# Side-chain swaps in a nanobody against a hemerythrin-like protein

Target sequence: MREYRQAKEKLDSLIFAIWLNNSLNNNVCDYSVIREEMNDIIVPYVYRKELDDVIAAVNLMISSEPTVRQEHNEILFKRLLDLYARLAGHLAVENYLLAKIY

Starting nanobody (VHH): QVQLQESGGGLVQAGGSLRLSCAASRSIDSINALNWYRQPPGMQRELVATISSNDQTAYADSVKGRFTISRDRARNTVYLQMNSLKPEDTGVYYCNAVILDYERSSYDPYWGQGTQVTVSS

Computed backbone of the complex, before any changes:
Amino acid sequence: MREYRQAKEKLDSLIFAIWLNNSLNNNVCDYSVIREEMNDIIVPYVYRKELDDVIAAVNLMISSEPTVRQEHNEILFKRLLDLYARLAGHLAVENYLLAKIY
Amino acid sequence: QVQLQESGGGLVQAGGSLRLSCAASRSIDSINALNWYRQPPGMQRELVATISSNDQTAYADSVKGRFTISRDRARNTVYLQMNSLKPEDTGVYYCNAVILDYERSSYDPYWGQGTQVTVSS
């Protein structure tokens, strides 16, 4: 459970960094560092595919030629949002259940 | 689904200051990013300042050191303090909220109506 909250916080920071980079039209993200952070993320088993999809999208960004980098960035951003939404939903259900107990 | 209402725009001389406010219809604790954009005359809308849910801030290079974004969680309000204003800062300033939609897995933007800022030389 603590691992899932930590994963959500890391994803939130990564999503914000990529969103900001896109919003300022900057190309300053270090995708090798992002890959290392993604490799340390622990998620519920039911979201393993979404995690793998994000890691694949990061690898695609690392190998991207300039002409396709924007398209690959949009894919990565969407896949990050998908994983984040699933984790956020998972933790929101957990918090709701804990509040009813206490 | 958030409604945003800007205020505080107006006419100011170069070198002056203004503070823009944006009231949100729901708790800003649940908003993933709160932003100020501006649209100068005849130009595209551009991001000016952002504050994340974790109070991380960033600014466009053109406003760094002059503008400060902040929020008051109790009042559900985000502010843009604009100092050392220049004629180039003239434009419509929009409050913007970005909220995660769990069903679509998307950051959905919500926009205010905008407030005019005019900086005379």

The target is a hemerythrin-like domain-containing protein from Enterobacteriaceae, or possibly one domain of it. The site is mostly helical, with D12, S13, I15, F16, W19, L20 and S23 in one stretch and F77, K78, L81, D82, Y84 and A85 in another. Target loop residues L24 and N26 complete it.

All structures and binding effects here are computed, not measured. Numbering runs sequentially along each chain and follows no antibody scheme. Each variant is made from, and compared with, the best design so far, called the reference.

## L100→F + S106→G

Q: Does L100→F + S106→G disrupt the binder's association with the target?

A: No, association is predicted to improve, and this variant becomes the reference. In CDR3, L100 rests against target L81 and Y84, whereas F100 reaches I15, W19, F77 and L81. The ring plausibly fills this hydrophobic patch better. Binder position 106 only grazes the target, before and after. Elsewhere, binder Y102 and S105 gain packing against target L81 and K78, respectively, while binder T50 loses target W19. Because the swaps come together, neither earns sole credit.

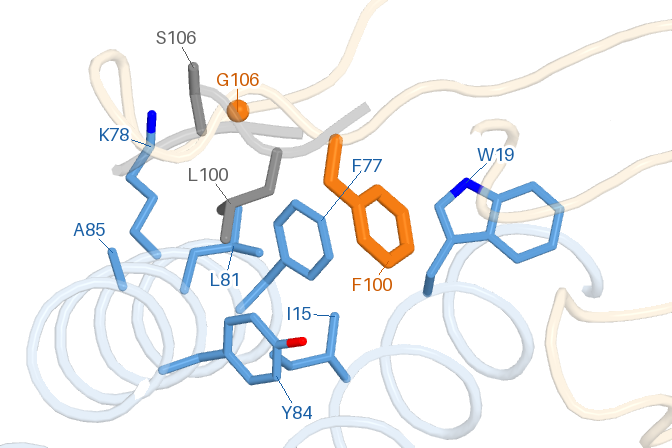
L100→F + S106→G near target I15, W19, F77, L81 and Y84, with old side chains gray, new ones orange and target residues blue. Throughout, dashed lines are the polar contacts of just the one model drawn; a bond that most other predictions lack is treated as absent in the text.

## S52→Q

Q: How is binding affected by S52→Q?

A: Negatively, by prediction. Either residue at this CDR2 position lies against target F16, but binder A33 loses its contact with that ring, and binder N54 loses its hydrogen bond to target D12. The longer glutamine may nudge its neighbours out of place.

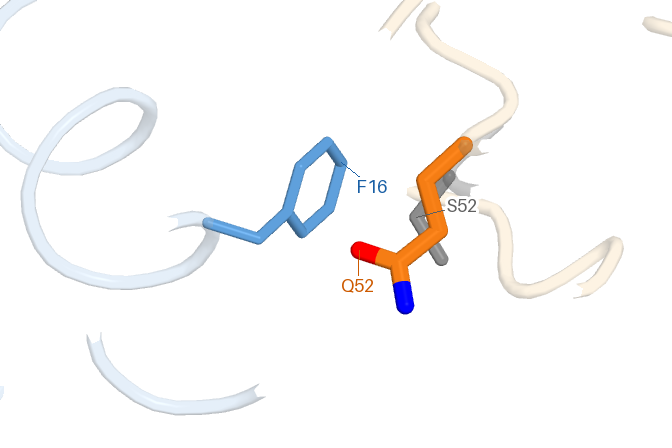
S52→Q beside target F16.

## F100→I

Q: Is F100→I favourable or unfavourable for binding?

A: Strongly unfavourable, in the model. Binder F100 bridges target I15, W19, F77 and L81, while the isoleucine variant cannot be placed reliably. A smaller side chain, branched near the backbone, probably cannot span the patch.

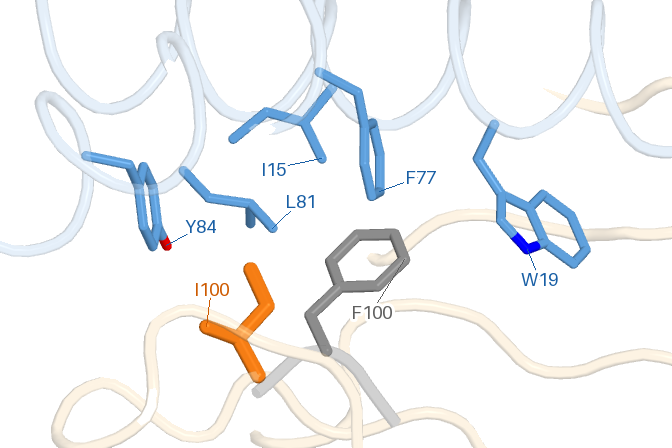
F100→I with target I15, W19, F77, L81 and Y84.

## N35→R

Q: Which tag fits the N35→R variant: better, worse or tie?

A: Worse, by a wide predicted margin. This CDR1 position meets target W19 in both designs, so the contacts do not explain the drop. Arginine's length and charge may be hard to accommodate there.

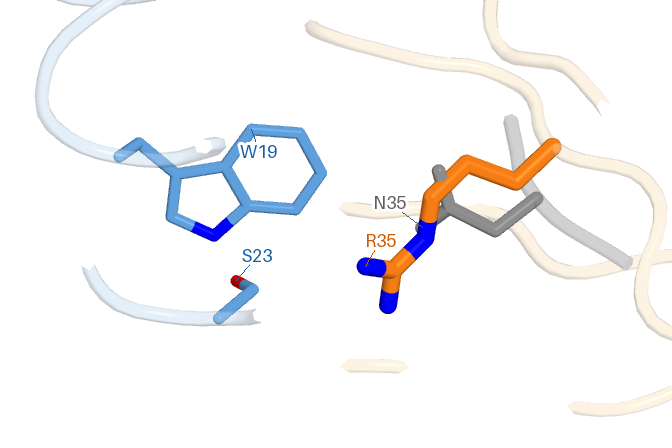
N35→R near target W19 and S23.

## G106→Y

Q: Does G106→Y disrupt association with the target?

A: Yes, association is predicted to weaken. Like glycine, tyrosine at this CDR3 position only brushes target F77 and L81, so its ring adds no real packing. Glycine's flexibility may suit the loop better.

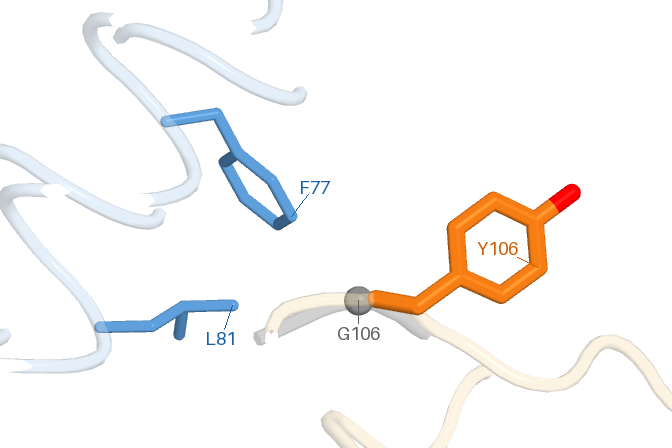
G106→Y near target F77 and L81.

## S105→L

Q: How does S105→L affect binding?

A: Positively, in the prediction, and the swap joins the reference. In CDR3, S105 contacts target K78 and makes a backbone hydrogen bond to it. Leucine gives up that bond but lies across K78, L81 and D82, while binder N35 loses contact with target W19. A close fit against target L81 and the hydrocarbon part of K78 likely outweighs the losses.

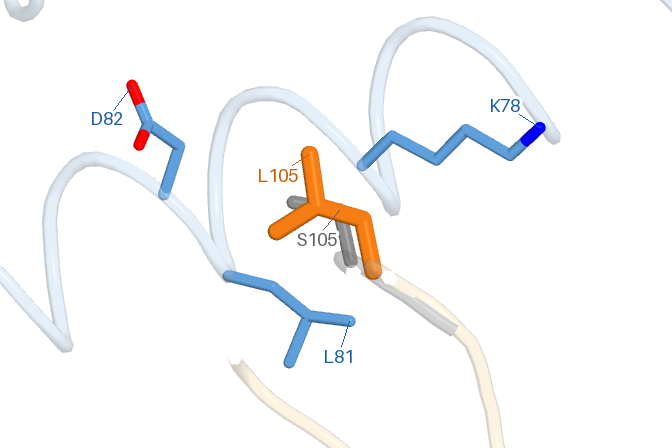
S105→L with target K78, L81 and D82.

## V98→Y

Q: Does V98→Y count as favourable or unfavourable?

A: It is predicted to be highly unfavourable. V98, in CDR3, sits against target W19, and with tyrosine no dependable bound arrangement emerges. There may be too little room for the ring.

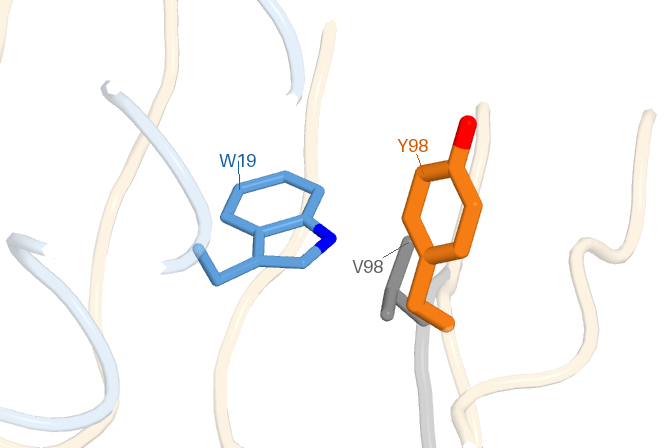
V98→Y laid onto the earlier design's pose, beside target W19.

## T50→S

Q: Is the T50→S variant better, worse or a tie?

A: Better, as computed, and it becomes the reference. In CDR2, T50 presses on target F16 and L20, whereas serine only skims F16, W19 and L20. Binder N35 regains its contact with target W19. Removing a methyl group may relieve crowding and let neighbouring residues settle.

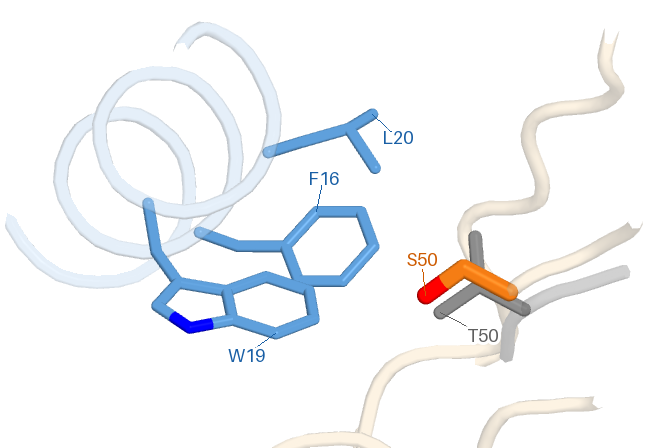
T50→S with target F16, W19 and L20.

## F100→H

Q: Does F100→H disrupt the binder's association?

A: Yes, severely, according to the model. Phenylalanine's packing against target I15, W19, F77 and L81 gives way to an uncertain complex. Histidine is aromatic but smaller and more polar, probably a poor match for this oily patch.

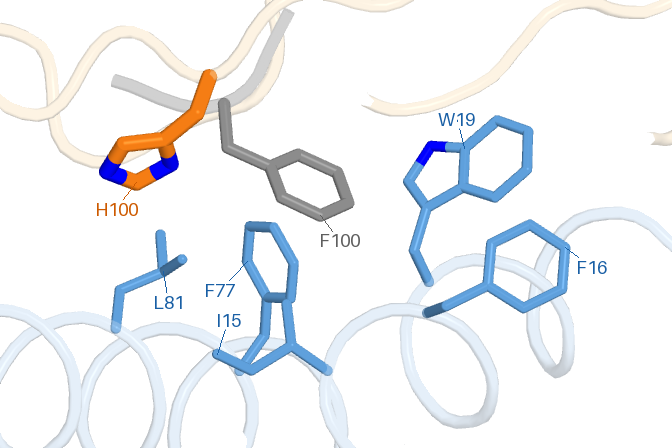
F100→H laid onto the earlier design's pose, with target I15, F16, W19, F77 and L81.

## L105→S

Q: How is binding affected by L105→S?

A: Very negatively, by prediction. Returning to serine restores the backbone hydrogen bond to target K78 but sacrifices contact with L81 and D82. Leucine's packing appears to be worth more than that bond.

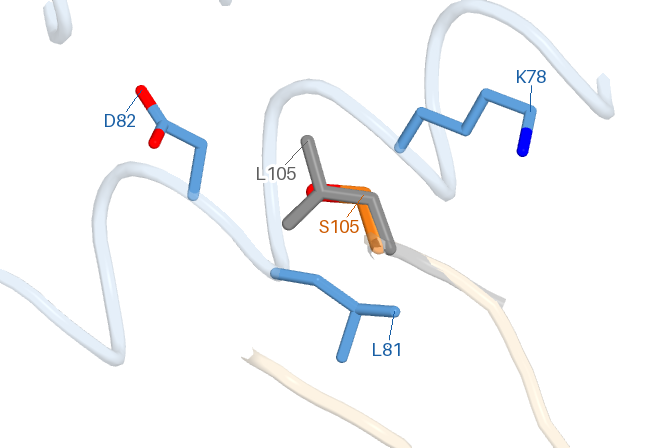
L105→S beside target K78, L81 and D82.

## F100→V

Q: Is F100→V favourable or unfavourable?

A: The computed effect is sharply unfavourable, with no trustworthy placement on the target. Valine is hydrophobic, but presumably too short to cover target I15, W19, F77 and L81 as phenylalanine does.

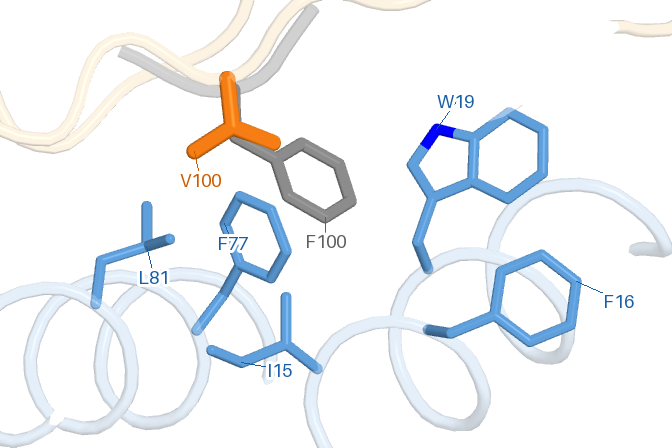
F100→V with target I15, F16, W19, F77 and L81.

## L105→E

Q: Which tag fits L105→E: better, worse or tie?

A: Much worse, in the model. Glutamate keeps contact with target K78 but loses leucine's packing against L81 and D82. It also brings a negative charge close to target D82, and repulsion may outweigh any attraction to the lysine.

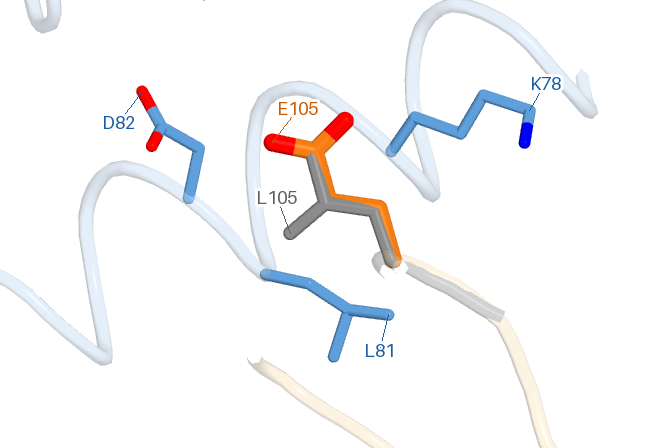
L105→E near target K78, L81 and D82.

## V98→R + Y102→F

Q: Does V98→R + Y102→F disrupt association?

A: Yes, a large disruption is predicted. Arginine, like valine, meets target W19. Further along CDR3, Y102 covers target L81, Y84 and A85, whereas F102 meets A85 and A88. Binder F100 trades target I15 for Y84. Binder A33 and Q56 lose target W19 and S13, respectively, while binder L47 gains target W19 and binder S53 hydrogen-bonds to target D12. The added charge and bulk, the missing hydroxyl, or both could be responsible.

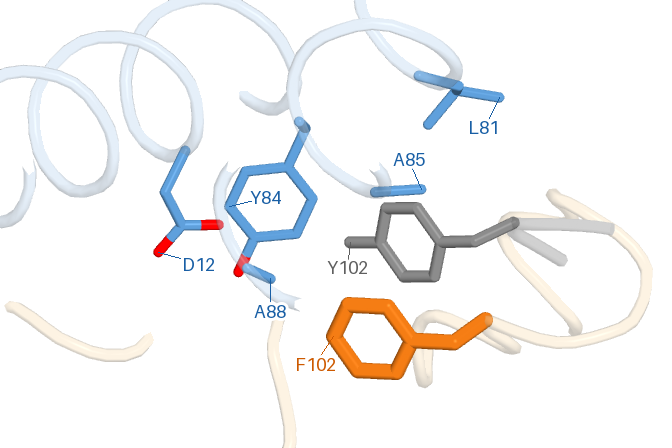
The Y102→F swap with target L81, Y84, A85 and A88.

## L105→I

Q: How does L105→I affect binding?

A: Very negatively, as modelled. Isoleucine touches target K78, L81 and D82 just as leucine does, so the contacts leave this unexplained. Branching nearer the backbone may strain the loop or spoil the fit.

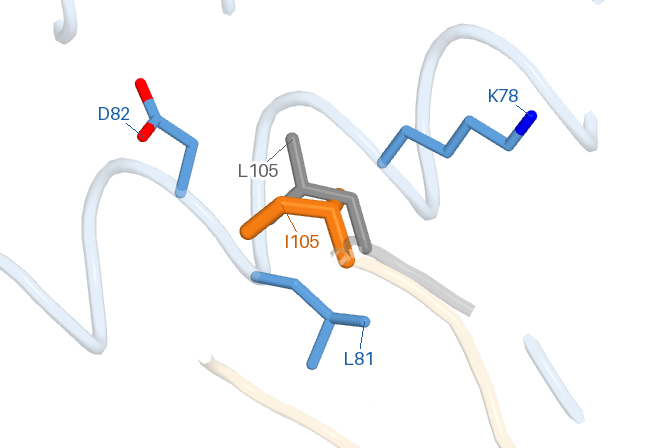
L105→I with target K78, L81 and D82.

## S50→L

Q: Is S50→L favourable or unfavourable for binding?

A: Strongly unfavourable, by prediction. Serine sits lightly beside target F16, W19 and L20, and the leucine variant finds no convincing pose. Together with the threonine comparison, this suggests that space is tight, however hydrophobic the surroundings.

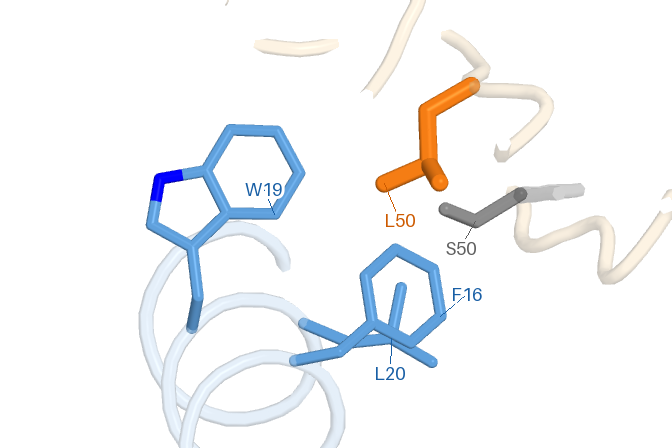
S50→L near target F16, W19 and L20.

## Y102→W

Q: Is the Y102→W variant better, worse or a tie?

A: Far worse, as computed. Tyrosine lies along target L81, Y84 and A85, but with tryptophan the complex is too uncertain to assign contacts. The larger ring system may not fit against this helix.

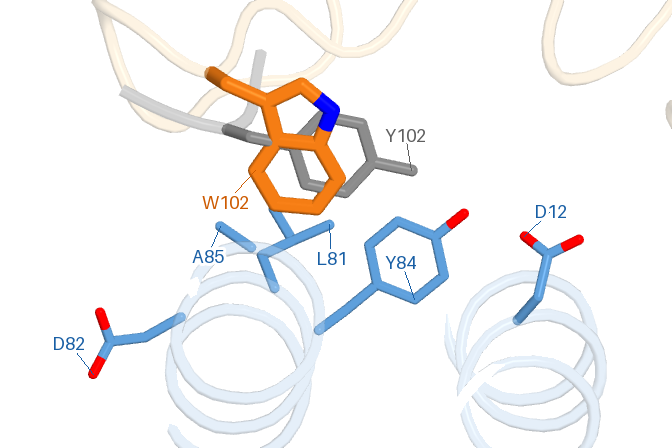
Y102→W laid onto the earlier design's pose, with target L81, D82, Y84 and A85.

## L100→F + S106→G + S105→L + T50→S

The best design carries these swaps. It is predicted to bind far better than the start, and its interface is modelled with confidence.

Final sequence: QVQLQESGGGLVQAGGSLRLSCAASRSIDSINALNWYRQPPGMQRELVASISSNDQTAYADSVKGRFTISRDRARNTVYLQMNSLKPEDTGVYYCNAVIFDYERLGYDPYWGQGTQVTVSS

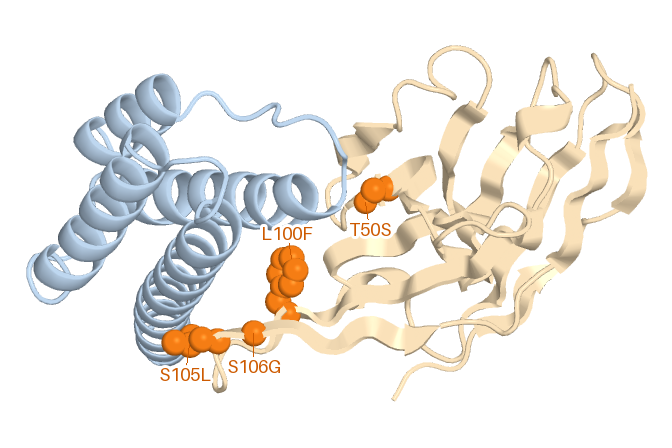
The whole final complex, with the target pale blue, the binder pale orange and side chains that differ from the start as orange spheres.

## What this target wants from a binder

The predictions favour closely fitted hydrophobic packing from CDR3. That means phenylalanine at binder position 100 against target I15, W19, F77 and L81, leucine at 105 across target K78, L81 and D82, and tyrosine at 102 along target L81, Y84 and A85. Binder V98 and Y107 add packing around target W19. In the final model, binder N54, Q56 and D61 hydrogen-bond to target D12, S13 and N26, respectively, though no swap tests them directly.

Near target F16 and W19, the predictions favour compact binder residues: N35, S50, S52 and V98. They also prefer glycine to tyrosine at 106. They argue against extra bulk at these positions or at 102, smaller or polar side chains at 100, and negative charge beside target D82. Shape appears to matter as well as hydrophobicity, since even isoleucine is a poor predicted substitute for leucine at 105.